Scientist: This site mixes exposed hydrophobic side chains with charges and backbone groups that water already satisfies. How does a minibinder compete for it?

The target is a DUF2190 domain-containing protein from Corynebacterium: MSYQNRTYDRFAPADDMTVHAAAAVKGRHFVTFTGEETNGHAQVVPATAGAYPAGVAAYDAAKDNLVGLKRGNRVITVATAEKLAAGTTVEVGTDGIAIAHSTGVAVGTVYAAGDVEGTVLVALNV

The starting binder is: GYRRLIDELREITREYPEVQQLLDRLEELIPQMPDDPFAADNARDVLDDAERTYAQYVRYSEIANGPSPRVERLAREFRRRVPEIRRLLQ

A model of the two together, with the target as the first chain:
Amino acid sequence: MSYQNRTYDRFAPADDMTVHAAAAVKGRHFVTFTGEETNGHAQVVPATAGAYPAGVAAYDAAKDNLVGLKRGNRVITVATAEKLAAGTTVEVGTDGIAIAHSTGVAVGTVYAAGDVEGTVLVALNV
Amino acid sequence: GYRRLIDELREITREYPEVQQLLDRLEELIPQMPDDPFAADNARDVLDDAERTYAQYVRYSEIANGPSPRVERLAREFRRRVPEIRRLLQ
Repeated sequence: MSYQNRTYDRFAPADDMTVHAAAAVKGRHFVTFTGEETNGHAQVVPATAGAYPAGVAAYDAAKDNLVGLKRGNRVITVATAEKLAAGTTVEVGTDGIAIAHSTGVAVGTVYAAGDVEGTVLVALNV
Repeated sequence: GYRRLIDELREITREYPEVQQLLDRLEELIPQMPDDPFAADNARDVLDDAERTYAQYVRYSEIANGPSPRVERLAREFRRRVPEIRRLLQ
């Protein structure tokens, strides 16, 4: 009886997650958990501006496809509509892009300009 | 080529429609690699998701039903084939 409420790792520690797109999602954009599961995968949708996200979608996925979820301690490419200087704290903007932090939840810090126009590298805190 | 290797993975994983969808996406991405500098990264991510999903489903089967020689054989074949495809994504 010593371990009645023992938990189990759903994924191996330090692994990426795979999630179910409950609506179409875009790679390099923040997504959020819906709170539901499908076939053992948490569901995600495009993130709500200012909120704490699940992470960043690894690539485009149509509704009901699986998609990689990037989160945790990493530096990753995120879409943005702004030129964000290195060191800028960011939050989730409209459509799941990175924007300069103001009133929302801070989710990371800009590491550098992204490799693709319209992106930045973000050191994630989610 | 890569189509034959992906078809072999489809056969191994035929019980799992979500893995089939990831393998279909992988097959779409590989021919784009010469013309799209990010297609290789995307293909590697998709392959990782397929590996992770299949490993998760094998684990669920073992938890629910105990060890199965058929499941173990298929998992072994999957693990043998994945490195062959991964080399194509280098």

Colleague: Every structure and binding outcome here is computed, not measured. Each candidate is compared with the parent, the best design so far.

Scientist: Take D49H/T53L. Binder D49 hydrogen-bonds to target T18, Y59 and the G68 backbone, while T53 touches target L66.

Colleague: Predicted binding is reduced, with no reliable placement on the target. Disrupting the aspartate's bonds may explain it, but either replacement could contribute.

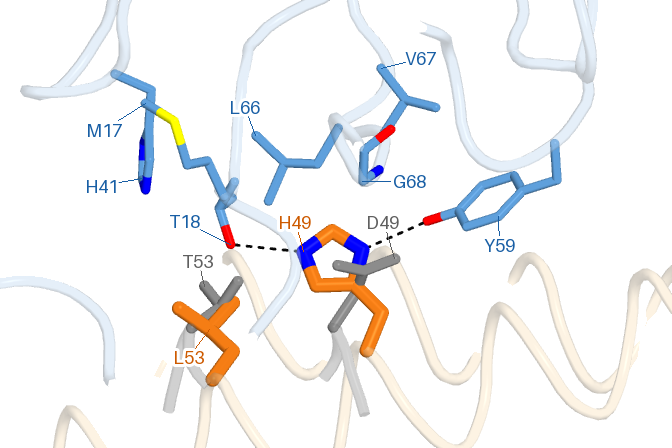
D49H/T53L near target T18, Y59 and L66, with old side chains gray, new ones orange and target residues blue. Only one of the repeated predictions is pictured each time, with dashes for its possible hydrogen bonds; only those that persist from model to model count as bonds in the text.

Scientist: And R25E/D49L? Besides that aspartate, it changes an arginine bonded to the target's D60 backbone.

Colleague: The candidate is less likely to bind, by the model. Its contacts are uncertain, though neither new side chain could reproduce the old bonding.

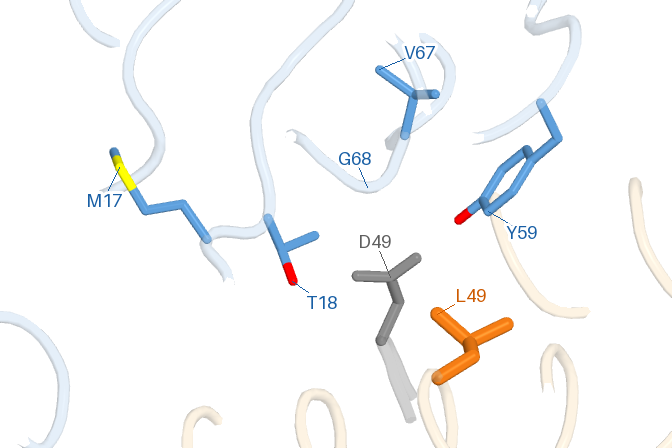
D49L overlaid on the parent's pose, near target T18 and Y59.

Scientist: What about R52Y/R59W? R52 bonds to target T18 and the D16 backbone, and R59 grazes target D9.

Colleague: That is predicted to be deleterious, leaving the docking unresolved. Tyrosine may lack the flexibility and donors to bridge both partners.

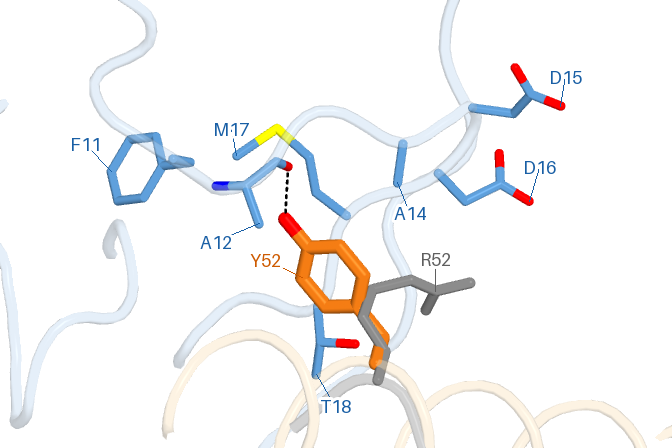
R52Y near target D16, M17 and T18.

Scientist: E18S/L22K changes two residues resting on target L66, with E18 also bonded to target N39.

Colleague: Predicted binding is reduced. No dependable complex emerges, perhaps because a charged lysine covers the target's leucine poorly.

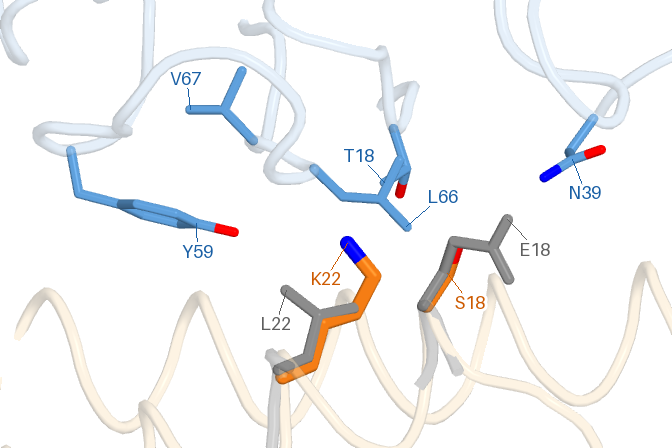
E18S/L22K overlaid on the parent's pose, near target N39 and L66.

Scientist: How does L22I/R52S fare, altering contacts with target L66, D16 and T18?

Colleague: It is predicted to be deleterious. The geometry is uncertain, but serine seems too short to replace arginine's bonds.

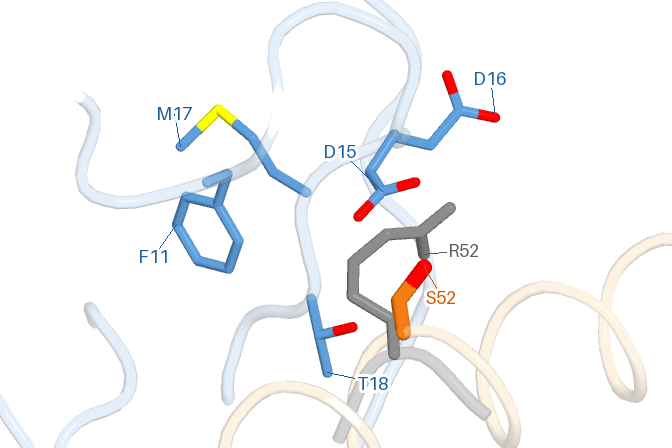
R52S near target D16 and T18.

Scientist: F38L/D49F changes the ring against target V116 and the aspartate bonded to target T18 and Y59.

Colleague: Binding is less likely, by the model, and no arrangement is convincing. Phenylalanine's bulk and lack of polar groups plausibly suit position 49 poorly.

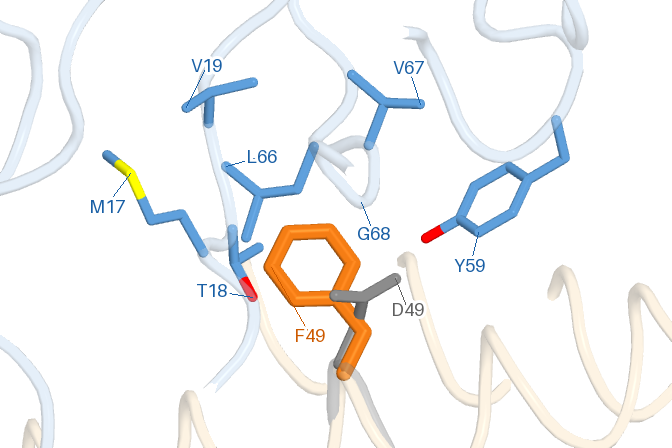
D49F overlaid on the parent's pose, near target T18, Y59 and G68.

Scientist: And L22I/F38Y, at the contacts with target L66 and V116?

Colleague: Predicted binding is reduced, without trustworthy contacts to explain why. Side-chain shape or the added hydroxyl might matter.

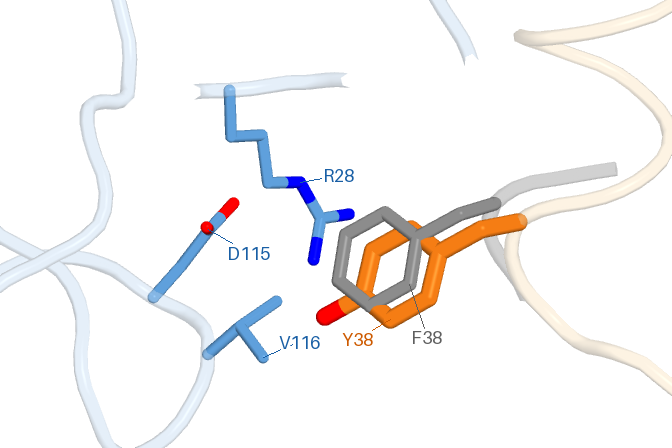
F38Y near target R28 and V116.

Scientist: Consider Q21P/R52E. Q21 brushes target D64, N65 and L66, while R52 bridges target D16 and T18.

Colleague: The pair is predicted to be deleterious, with no settled placement. Proline may distort the second helix, and glutamate may repel target D16.

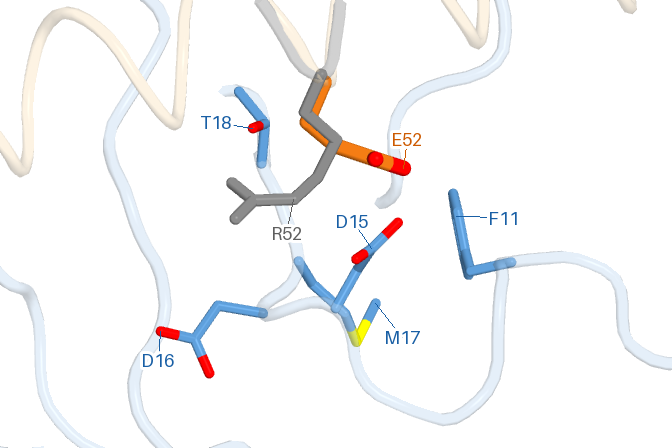
R52E near target D15, D16 and T18.

Scientist: What of E18S/D45E? E18 meets target N39 and L66, while D45 lies against target Y59 and forms a salt bridge with target K70.

Colleague: Predicted binding is essentially unchanged, so the parent stays. S18 loses the N39 bond but still touches L66, and binder T53 gains target H41. E45 keeps both partners but approaches the negative target D16. These gains and costs may cancel.

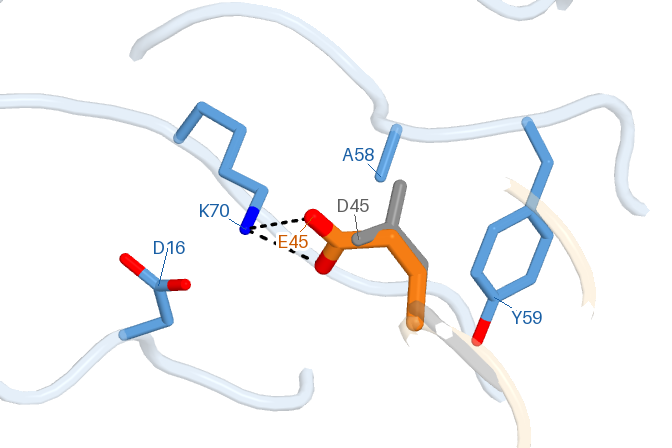
D45E near target D16, Y59 and K70.

Scientist: R25D/D45E combines that replacement beside target K70 with one at the arginine bonded to target D60.

Colleague: This candidate is less likely to bind, by the model, and its position is unclear. Since D45E appears tolerable in the previous pairing, I suspect repulsion between binder D25 and target D60.

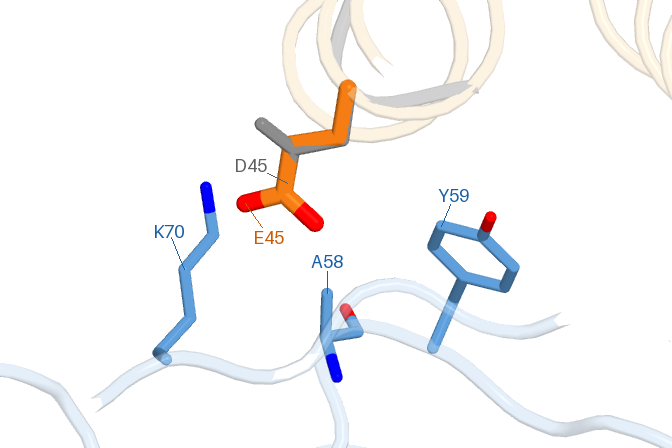
D45E overlaid on the parent's pose, near target Y59 and K70.

Scientist: And N42D/D45N? N42 only skims target A58 and Y59, while D45 pairs with target K70.

Colleague: Predicted binding is greatly improved, and this becomes the parent. D42 forms a salt bridge with target R28 and rests on Y59. N45 hydrogen-bonds to target K70 and contacts A58 and Y59. Binder P37 and F38 gain target V116 and T77 respectively, although R25 loses its backbone bond and R52 leaves target M17. Moving the charge one helical turn plausibly engages R28 while still satisfying K70, but neither replacement is tested alone.

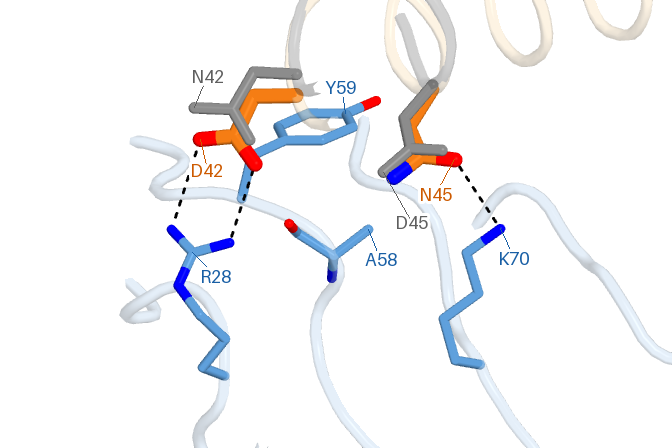
N42D/D45N near target R28, A58, Y59 and K70.

Scientist: From that parent, N45Q/Y57R changes the amide bonded to target K70 and the ring against target H41.

Colleague: It is predicted to be strongly deleterious. Q45 keeps its partners, R57 trades H41 for the target's N39 backbone, and binder Q56 bonds to H41. Lost aromatic packing may matter, but the contacts hardly explain so large a drop.

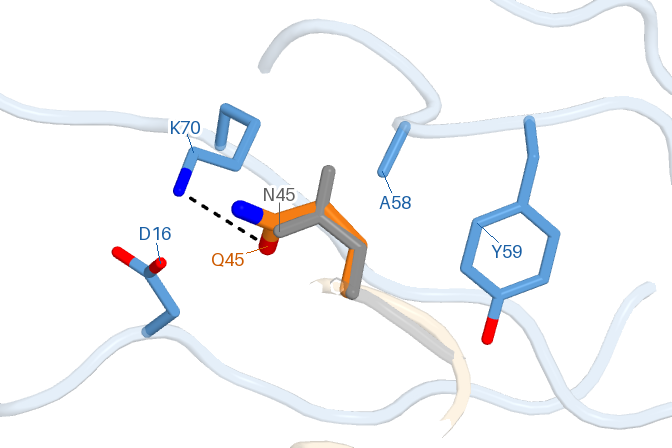
N45Q near target A58, Y59 and K70.

Scientist: What about L22Y/R25N? L22 touches target L66, and R25 now just grazes target D60.

Colleague: Predicted binding is sharply reduced, with no reliable docking. Tyrosine may be too large for leucine's space.

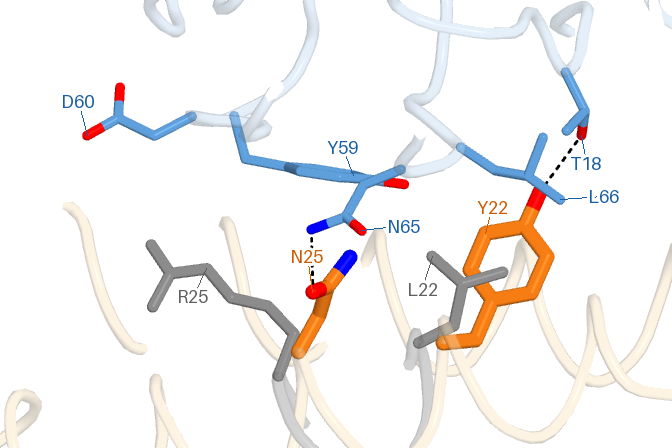
L22Y/R25N near target D60 and L66.

Scientist: V46D/D49E changes two residues lying against target Y59.

Colleague: The candidate is far less likely to bind, by the model. Its contacts are unresolved, but burying a charge at 46 or lengthening the acid at 49 could each be costly.

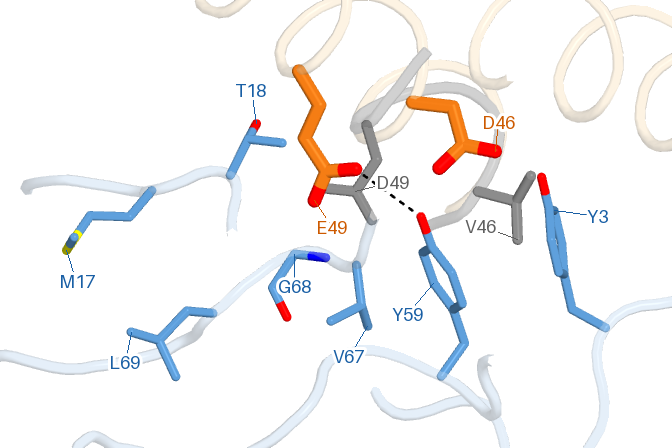
V46D/D49E near target T18, Y59 and G68.

Scientist: And N45I/D49Y, where the old residues bond to target K70, T18, Y59 and G68?

Colleague: That is predicted to be highly deleterious, yielding no credible arrangement. Isoleucine's side chain cannot hydrogen-bond, and tyrosine probably cannot match aspartate's compact geometry.

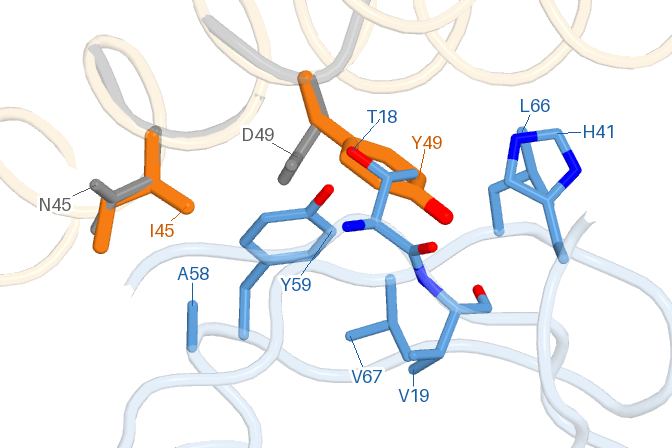
N45I/D49Y overlaid on the parent's pose, near target T18, A58 and Y59.

Scientist: N45Q/R52G alters the partners of target K70, D16 and T18.

Colleague: Predicted binding is reduced. Q45 touches target A58 and Y59 without bonding to K70, and G52 makes no lasting contact. Binder R25 regains its backbone bond, apparently too little compensation, and glycine may also loosen the helix.

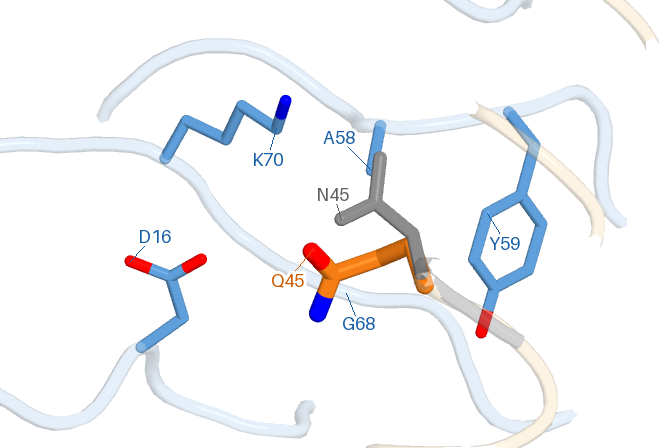
N45Q near target A58, Y59 and K70.

Scientist: How about R25Y/V46F? R25 brushes target D60, and V46 sits against target Y59.

Colleague: Binding is much less likely, by the model. Placement is uncertain, though two added rings might crowd this surface.

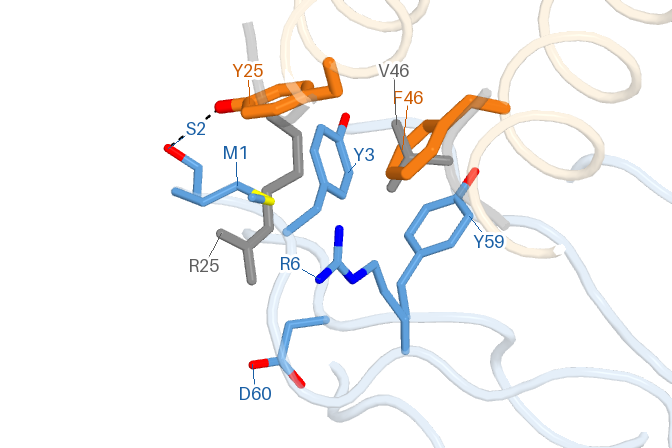
R25Y/V46F near target Y3, Y59 and D60.

Scientist: Consider E18D/D36E. E18 bonds to target N39 and touches L66, while D36, in a binder loop, has no steady partner.

Colleague: The pair is predicted to be beneficial and becomes the parent. D18 retains L66 but loses the N39 bond, and E36 still lacks a partner. The contacts do not explain the gain.

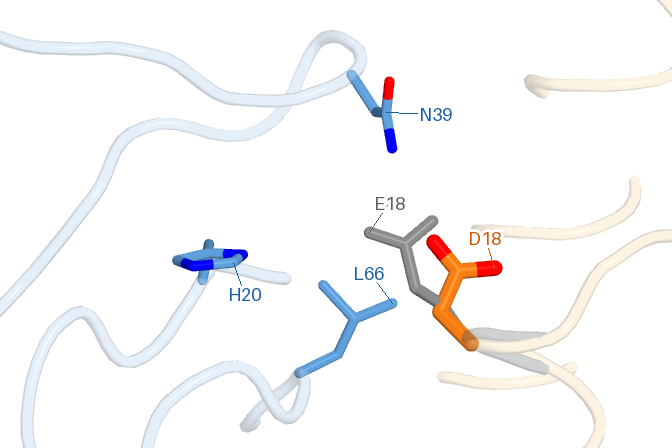
E18D near target H20, N39 and L66.

Scientist: And D18Y/T53Q, where both old residues rest on target L66?

Colleague: Predicted binding is greatly reduced. The binder shifts, neither new residue holds a contact, and Q56 and Y57 lose target G40 and H41. The larger side chains may not fit around L66.

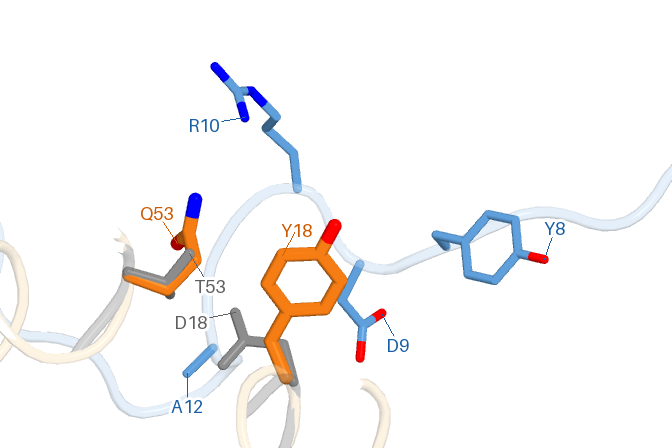
D18Y/T53Q with the old binder overlaid on the new pose, near target Y8, D9 and R10.

Scientist: Which design is best overall?

Colleague: The one carrying E18D/D36E/N42D/D45N. Its modelled interface is confident, and predicted binding is greatly improved over the start.

Its sequence is: GYRRLIDELREITREYPDVQQLLDRLEELIPQMPDEPFAADDARNVLDDAERTYAQYVRYSEIANGPSPRVERLAREFRRRVPEIRRLLQ

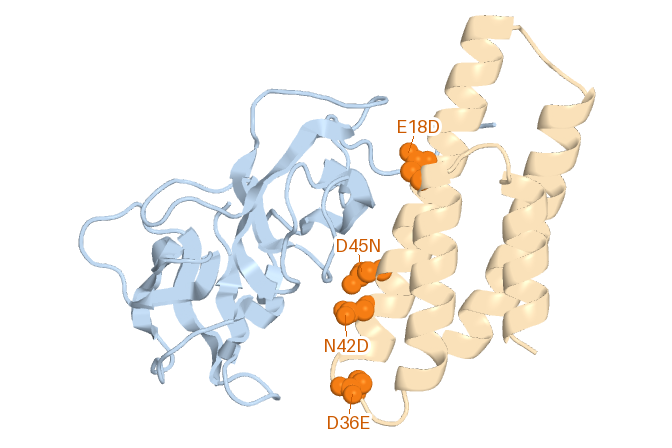
The final complex, with target pale blue, binder pale orange and side chains differing from the start as orange spheres.

Scientist: What does this target want from a binder?

Colleague: The predictions favor a third helix with closely matched polar groups: D42 for target R28, the short amide N45 for target K70, D49 for target T18, Y59 and G68, and the long donor R52 for target D16 and T18. Around these, they favor aromatic F38 against target V116 and Y57 against target H41, compact V46 on target Y59, and modestly sized D18, L22 and T53 around target L66.

They argue against replacing D49 or R52, placing an acid at 25, or adding bulk beside target Y59 and L66. Because the replacements all come in pairs, each single-position preference remains an inference.